# A minibinder for a clostridial GCN5-related N-acetyltransferase

The target is a GCN5-related N-acetyltransferase from Clostridia, or possibly one domain of it. The starting design lies against a helix bearing both charged and nonpolar side chains, and reaches into nearby loops and strands.

Target sequence: MRLETDRTVLRHFEGKDLEDLYDYCSQDGVGEMAGWKRHSNRLVSKEVLHININNNNIFAIENKENGKVIGHIAVNDDSENGREDTKELGFVLNCDYQNQGIMTEVIYQVLDYLFSKEIEYVYACYIQNNKSSKRLIEKCGFTLEQEGTFYSESLNETFKSFEYVYSKIVWQLQKKH

Starting binder, 75 residues: MPTPAEIVEEDNLWGYLSRLGTAEAALAEIEEQIAVTTDPDQLARLDFLYSYFRGIRDPNNPFLGMREQRRARER

All structures and binding effects described here come from computer prediction, not from experiments. Each mutant is made from, and compared with, the best design so far.

## The target helix and the neighboring strands

What does p.Glu74Asp do to a binder glutamate that hydrogen-bonds to target Thr149?

The swap is predicted to be harmless, but brings no gain and is not kept. The shorter aspartate finds no lasting partner, suggesting that the hydrogen bond is dispensable.

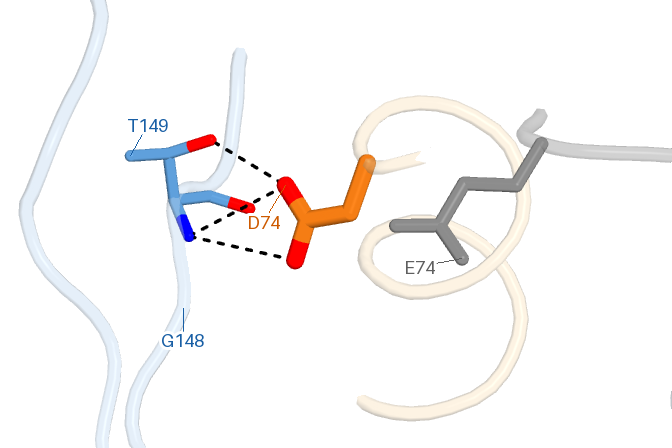
The p.Glu74Asp swap near target Gly148 and Thr149, with the old side chain gray, the new one orange and target residues blue. Dashes in these pictures mark polar contacts in a single prediction; the text follows the consensus of the predictions, so the two can differ.

How does p.Asp11Arg/p.Arg45Tyr/p.Arg70His fare?

All three original residues form salt bridges: Asp11 with target Lys46, Arg45 with target Glu47, and Arg70 with target Glu80 and Glu163. The mutant scores far below the starting design and cannot be placed reliably on the target. Lost charge pairing is a plausible cause, but this mutant cannot single out one swap.

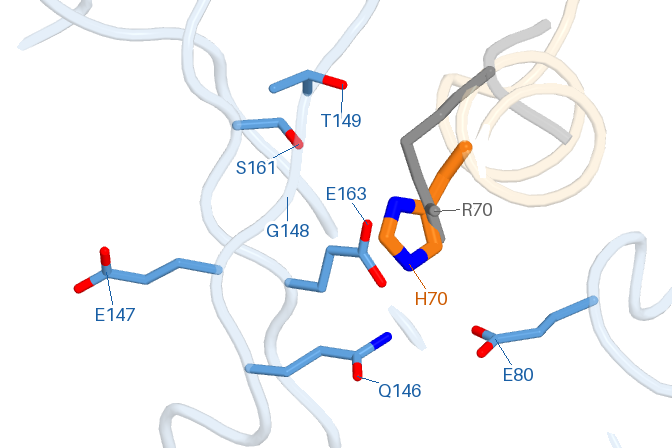
The p.Arg70His swap, with target residues including Glu80, Thr149 and Glu163.

What about p.Gln69Arg, where the binder's glutamine rests against target Phe150?

Predicted binding is about the same, and the swap is set aside. Arginine still meets Phe150 and also reaches target Trp36, a contact that apparently adds little.

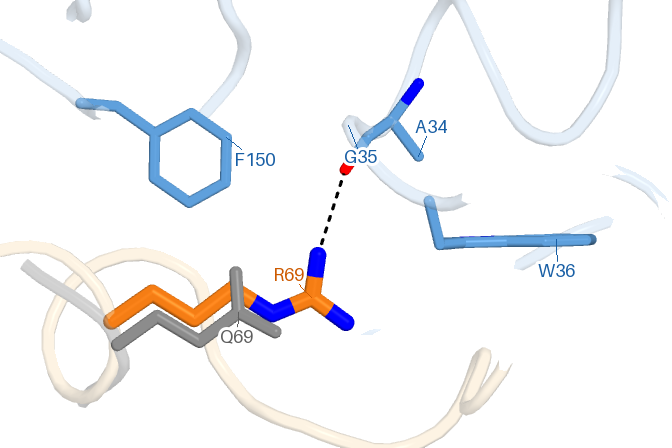
The p.Gln69Arg swap beside target Ala34, Gly35, Trp36 and Phe150.

What happens with p.Phe48Glu?

The binder's phenylalanine nestles among Val44, Glu47, Val48 and Ile51 of the target helix. Replacing it is predicted to diminish binding greatly, and no dependable binding arrangement emerges. The likely trouble is the loss of a broad nonpolar ring, compounded by a negative charge near target Glu47.

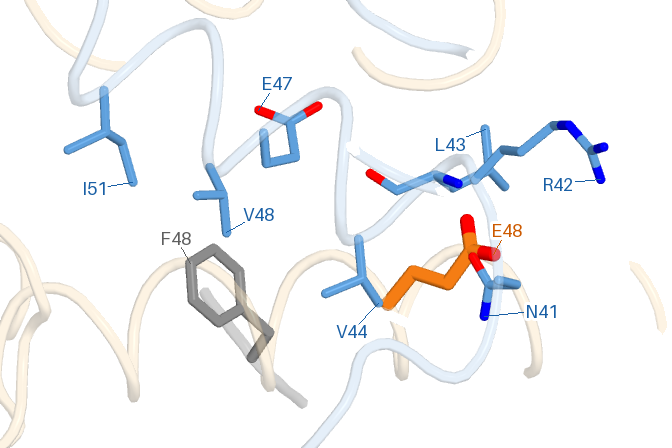
The p.Phe48Glu swap, with target residues including Val44, Glu47, Val48 and Ile51.

What does p.Arg45Tyr do by itself?

Binder Arg45 lies along target Leu43 and Glu47, pairing with the latter's charge. This swap is expected to hurt badly. The binder's placement becomes uncertain, probably because neutral tyrosine cannot sustain the salt bridge. That could suffice to explain the earlier triple mutant, though it does not clear the other two swaps.

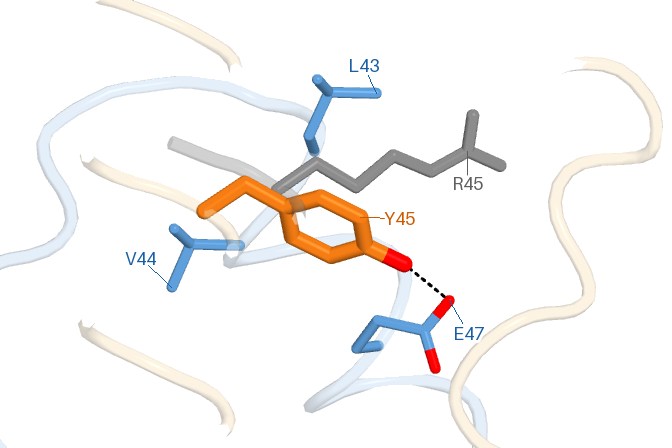
The p.Arg45Tyr swap beside target Leu43, Val44 and Glu47.

How does the design respond to p.Arg73Gln?

Binder Arg73 leans on target Tyr151 and hydrogen-bonds to its backbone. The mutant scores about level with the starting design, which stays in place. Glutamine makes no persistent contact, so this attachment seems optional. Elsewhere, binder Arg67 gains a salt bridge to target Glu145, while binder Arg70 leaves target Thr149.

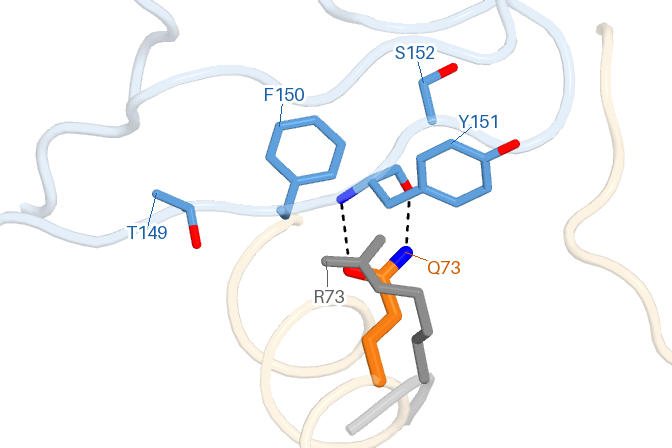
The p.Arg73Gln swap near target Thr149, Phe150, Tyr151 and Ser152.

And p.Leu13Met/p.Asp41Asn/p.Arg73Lys?

Binder Leu13 hydrogen-bonds through its backbone to target Glu47, Asp41 touches target Asn41, and Arg73 holds target Tyr151. Together these chemically modest swaps are predicted to be very harmful, leaving no trustworthy model of the complex. Since position 73 tolerates glutamine, suspicion leans toward the other two, but neither is tested alone.

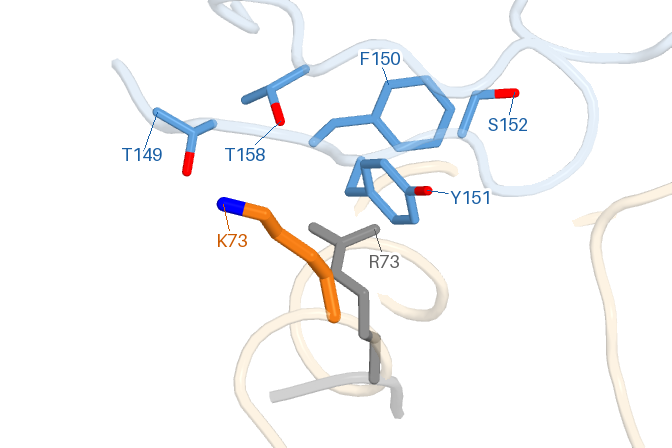
The p.Arg73Lys swap, with target residues including Phe150, Tyr151 and Ser152.

What comes of p.Ala44Lys/p.Met66Leu/p.Arg71Gln?

Binder Ala44 only grazes target Ser40, Asn41 and Val44. Met66 sits among target Ala34, Cys125, Ile127 and Phe150, and Arg71 forms salt bridges with target Glu80 and Glu163. The modelled interaction gets weaker, so the starting design remains the best design so far.

Lys44 has no stable partner, Leu66 keeps much of the methionine's packing, and Gln71 trades the salt bridges for a hydrogen bond to target Glu80. Binder Asp11 and Asn12 also lose hold of target Lys46 and His50. Any of these changes could contribute.

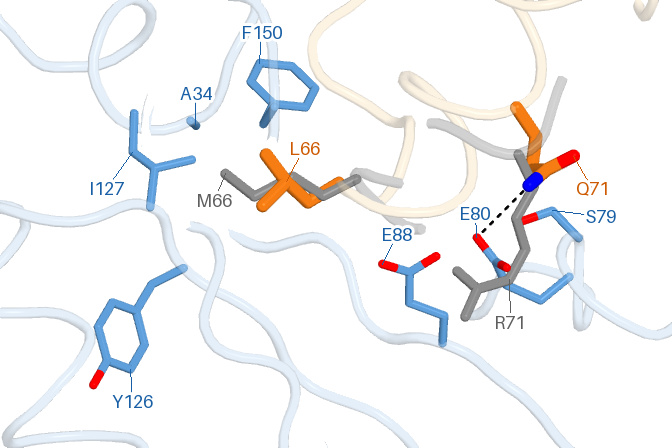
The p.Met66Leu/p.Arg71Gln swaps, with target residues including Glu80, Glu88, Ile127 and Phe150.

## The binder's C-terminal segment and the target loops

Does p.Arg75Met matter, at a terminal binder residue with no regular target contact?

Predicted binding hardly changes, and the swap is not retained. Methionine likewise stays unengaged, and binder Arg70 stops touching target Thr149 at no evident cost.

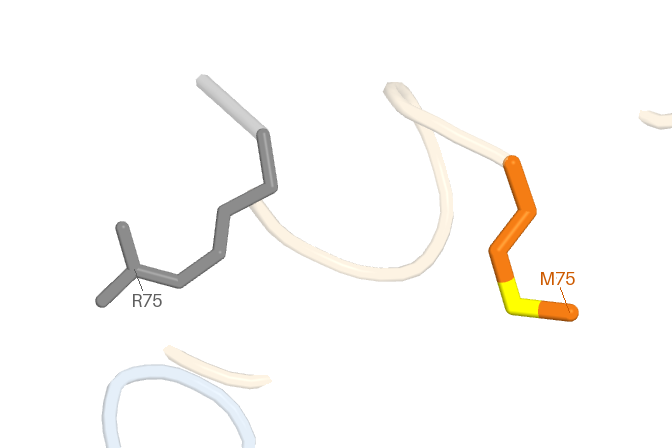
The p.Arg75Met swap, with no target residue close enough to draw.

What is the effect of p.Phe63Met?

The binder's ring contacts target Phe13, Val48, Asn52, Ile58 and His72. The swap is predicted to boost binding, and this mutant becomes the best design so far.

Met63 itself has no lasting target contact. Instead, binder Trp14 reaches target Asn54, and binder Asp47 and Arg54 form salt bridges with target Lys37 and Glu153, respectively. Binder Pro59 and Asn60 give up hydrogen bonds to the Lys37 backbone. The benefit may come from this rearrangement once the ring is gone.

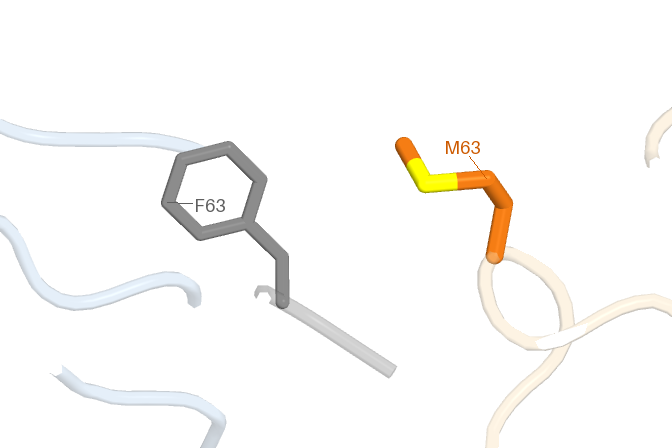
The p.Phe63Met swap, with no target residue within drawing distance.

With Met63 in place, what does p.Ser51Asp do?

Binder Ser51 touches target Glu153 and Ser154. The swap is expected neither to help nor to hurt, and is left behind. Aspartate disengages, perhaps repelled by Glu153, and the binder shifts. Its Asp47 loses the bridge to target Lys37 while its Arg67 gains one to target Glu80, so gains and losses may cancel.

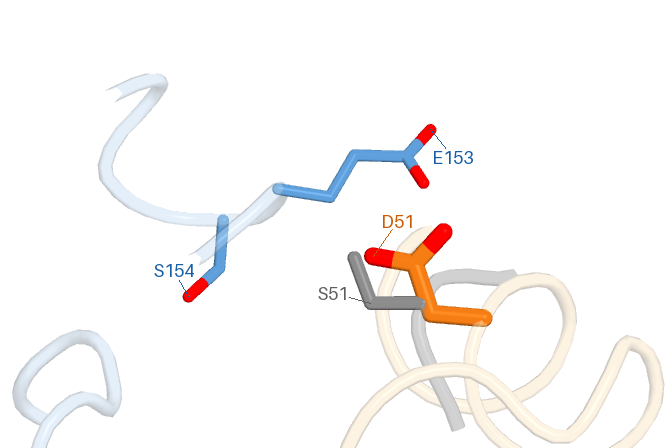
The p.Ser51Asp swap beside target Glu153 and Ser154.

What about p.Gln33Leu, at a binder helix position that has no consistent target partner?

The modelled interaction gets stronger, and Leu33 is carried forward with Met63. Leucine does not engage the target either, but the binder repositions. Its Arg67 pairs with target Glu80 and Glu88, while its Arg71 loses a bridge to Glu80 and moves clear of the like-charged target Arg83. Leucine may stabilize the binder's own helix or packing, an indirect effect the contacts cannot confirm.

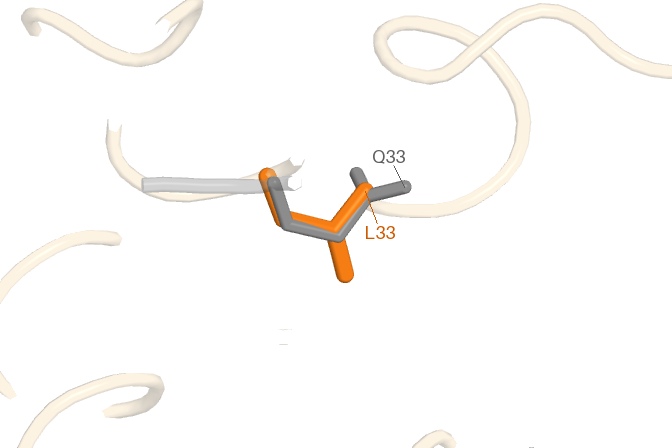
The p.Gln33Leu swap, with no target residue near enough to show.

## The helix-binding face and its surroundings

How does p.Leu13Glu fare, where the binder's backbone hydrogen-bonds to target Glu47?

It scores far below the best design so far, and its position on the target is unresolved. A backbone contact evidently does not make the side chain interchangeable. Glutamate may repel Glu47, and leucine's shape may support the local fold, which would also fit the earlier mutant containing Met13.

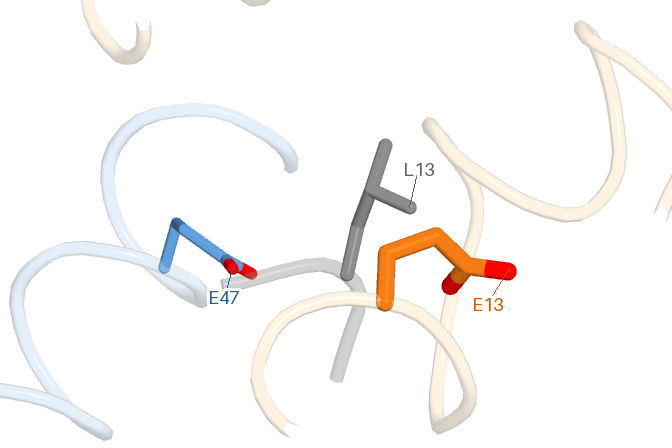
The p.Leu13Glu swap beside target Glu47.

What follows from p.Phe48Ile?

The binder's ring still spans target Val44, Glu47, Val48 and Ile51. This swap is expected to hurt, and is dropped. Isoleucine reaches only Val44, and binder Asp11 loses a hydrogen bond to target His50. Taken with the glutamate result, this suggests that the patch calls for breadth as well as nonpolar character.

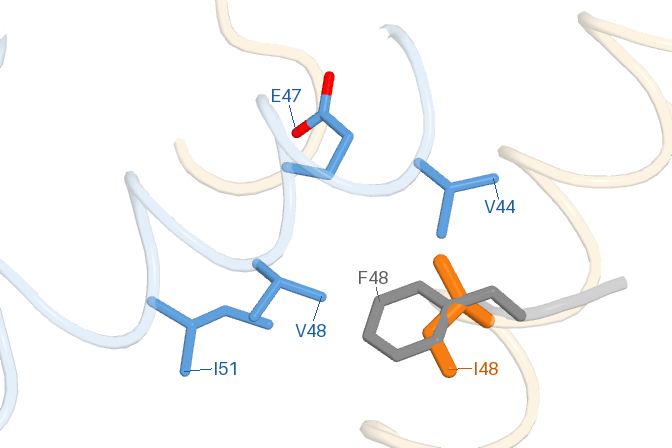
The p.Phe48Ile swap with target Val44, Glu47, Val48 and Ile51.

What does p.Ser18Thr/p.Gly65Arg/p.Gln69Glu do?

Binder Ser18 has no settled contact, Gly65 just brushes target Phe150, and Gln69 touches that ring and hydrogen-bonds to the backbone of target Tyr151. The combination is predicted to be helpful, and all three swaps are kept.

None of the new side chains holds the target steadily. Binder Met66 also withdraws from target Tyr126 and Ile127, and binder Arg67 from target Cys125. These contacts do not explain the gain, and no single swap can take the credit.

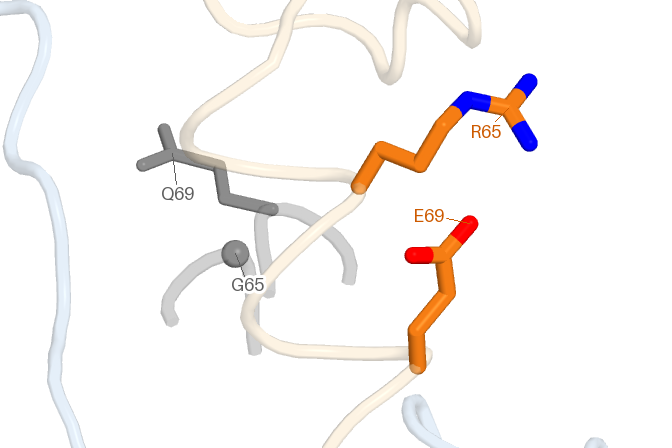
The p.Gly65Arg/p.Gln69Glu swaps, with no target residue close enough to draw.

## The interface as a whole

The best design overall carries p.Ser18Thr/p.Gln33Leu/p.Phe63Met/p.Gly65Arg/p.Gln69Glu. It scores far above the starting design, and its interface is predicted with confidence.

Final sequence: MPTPAEIVEEDNLWGYLTRLGTAEAALAEIEELIAVTTDPDQLARLDFLYSYFRGIRDPNNPMLRMREERRARER

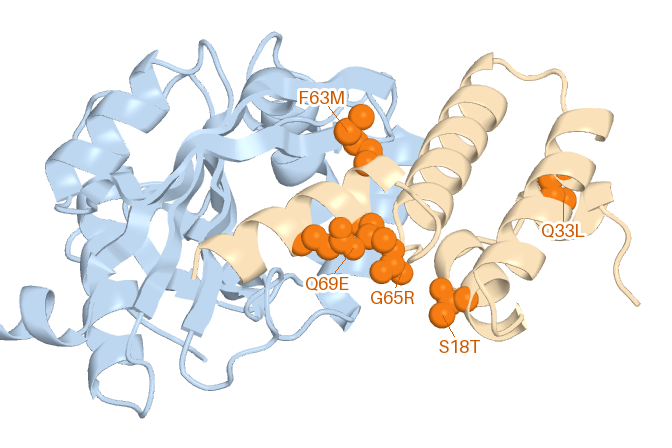
The whole final complex, with the target pale blue, the binder pale orange and side chains that differ from the start as orange spheres.

The predictions favor a binder anchored on the target helix around Glu47. They call for a broad aromatic side chain at binder position 48, a positive arginine at 45 to pair with Glu47, and leucine at 13, whose backbone bonds to the same residue. Binder Trp14 and Tyr52 add packing against target Ile51. Around this core, binder Asp11, Asp47, Arg54 and Arg70 pair with target Lys46, Lys37, Glu153 and Glu163, respectively, although none of these supporting residues is tested alone.

The predictions disfavor acidic side chains at binder positions 13 and 48, a smaller nonpolar residue at 48, and giving up the salt bridge at 45. They tolerate the single swaps tried at 69 and 73 to 75. They also favor methionine at 63 and leucine at 33, neither of which holds the target directly, so the approach they support is to preserve the contacts with the target helix while exploring positions away from it.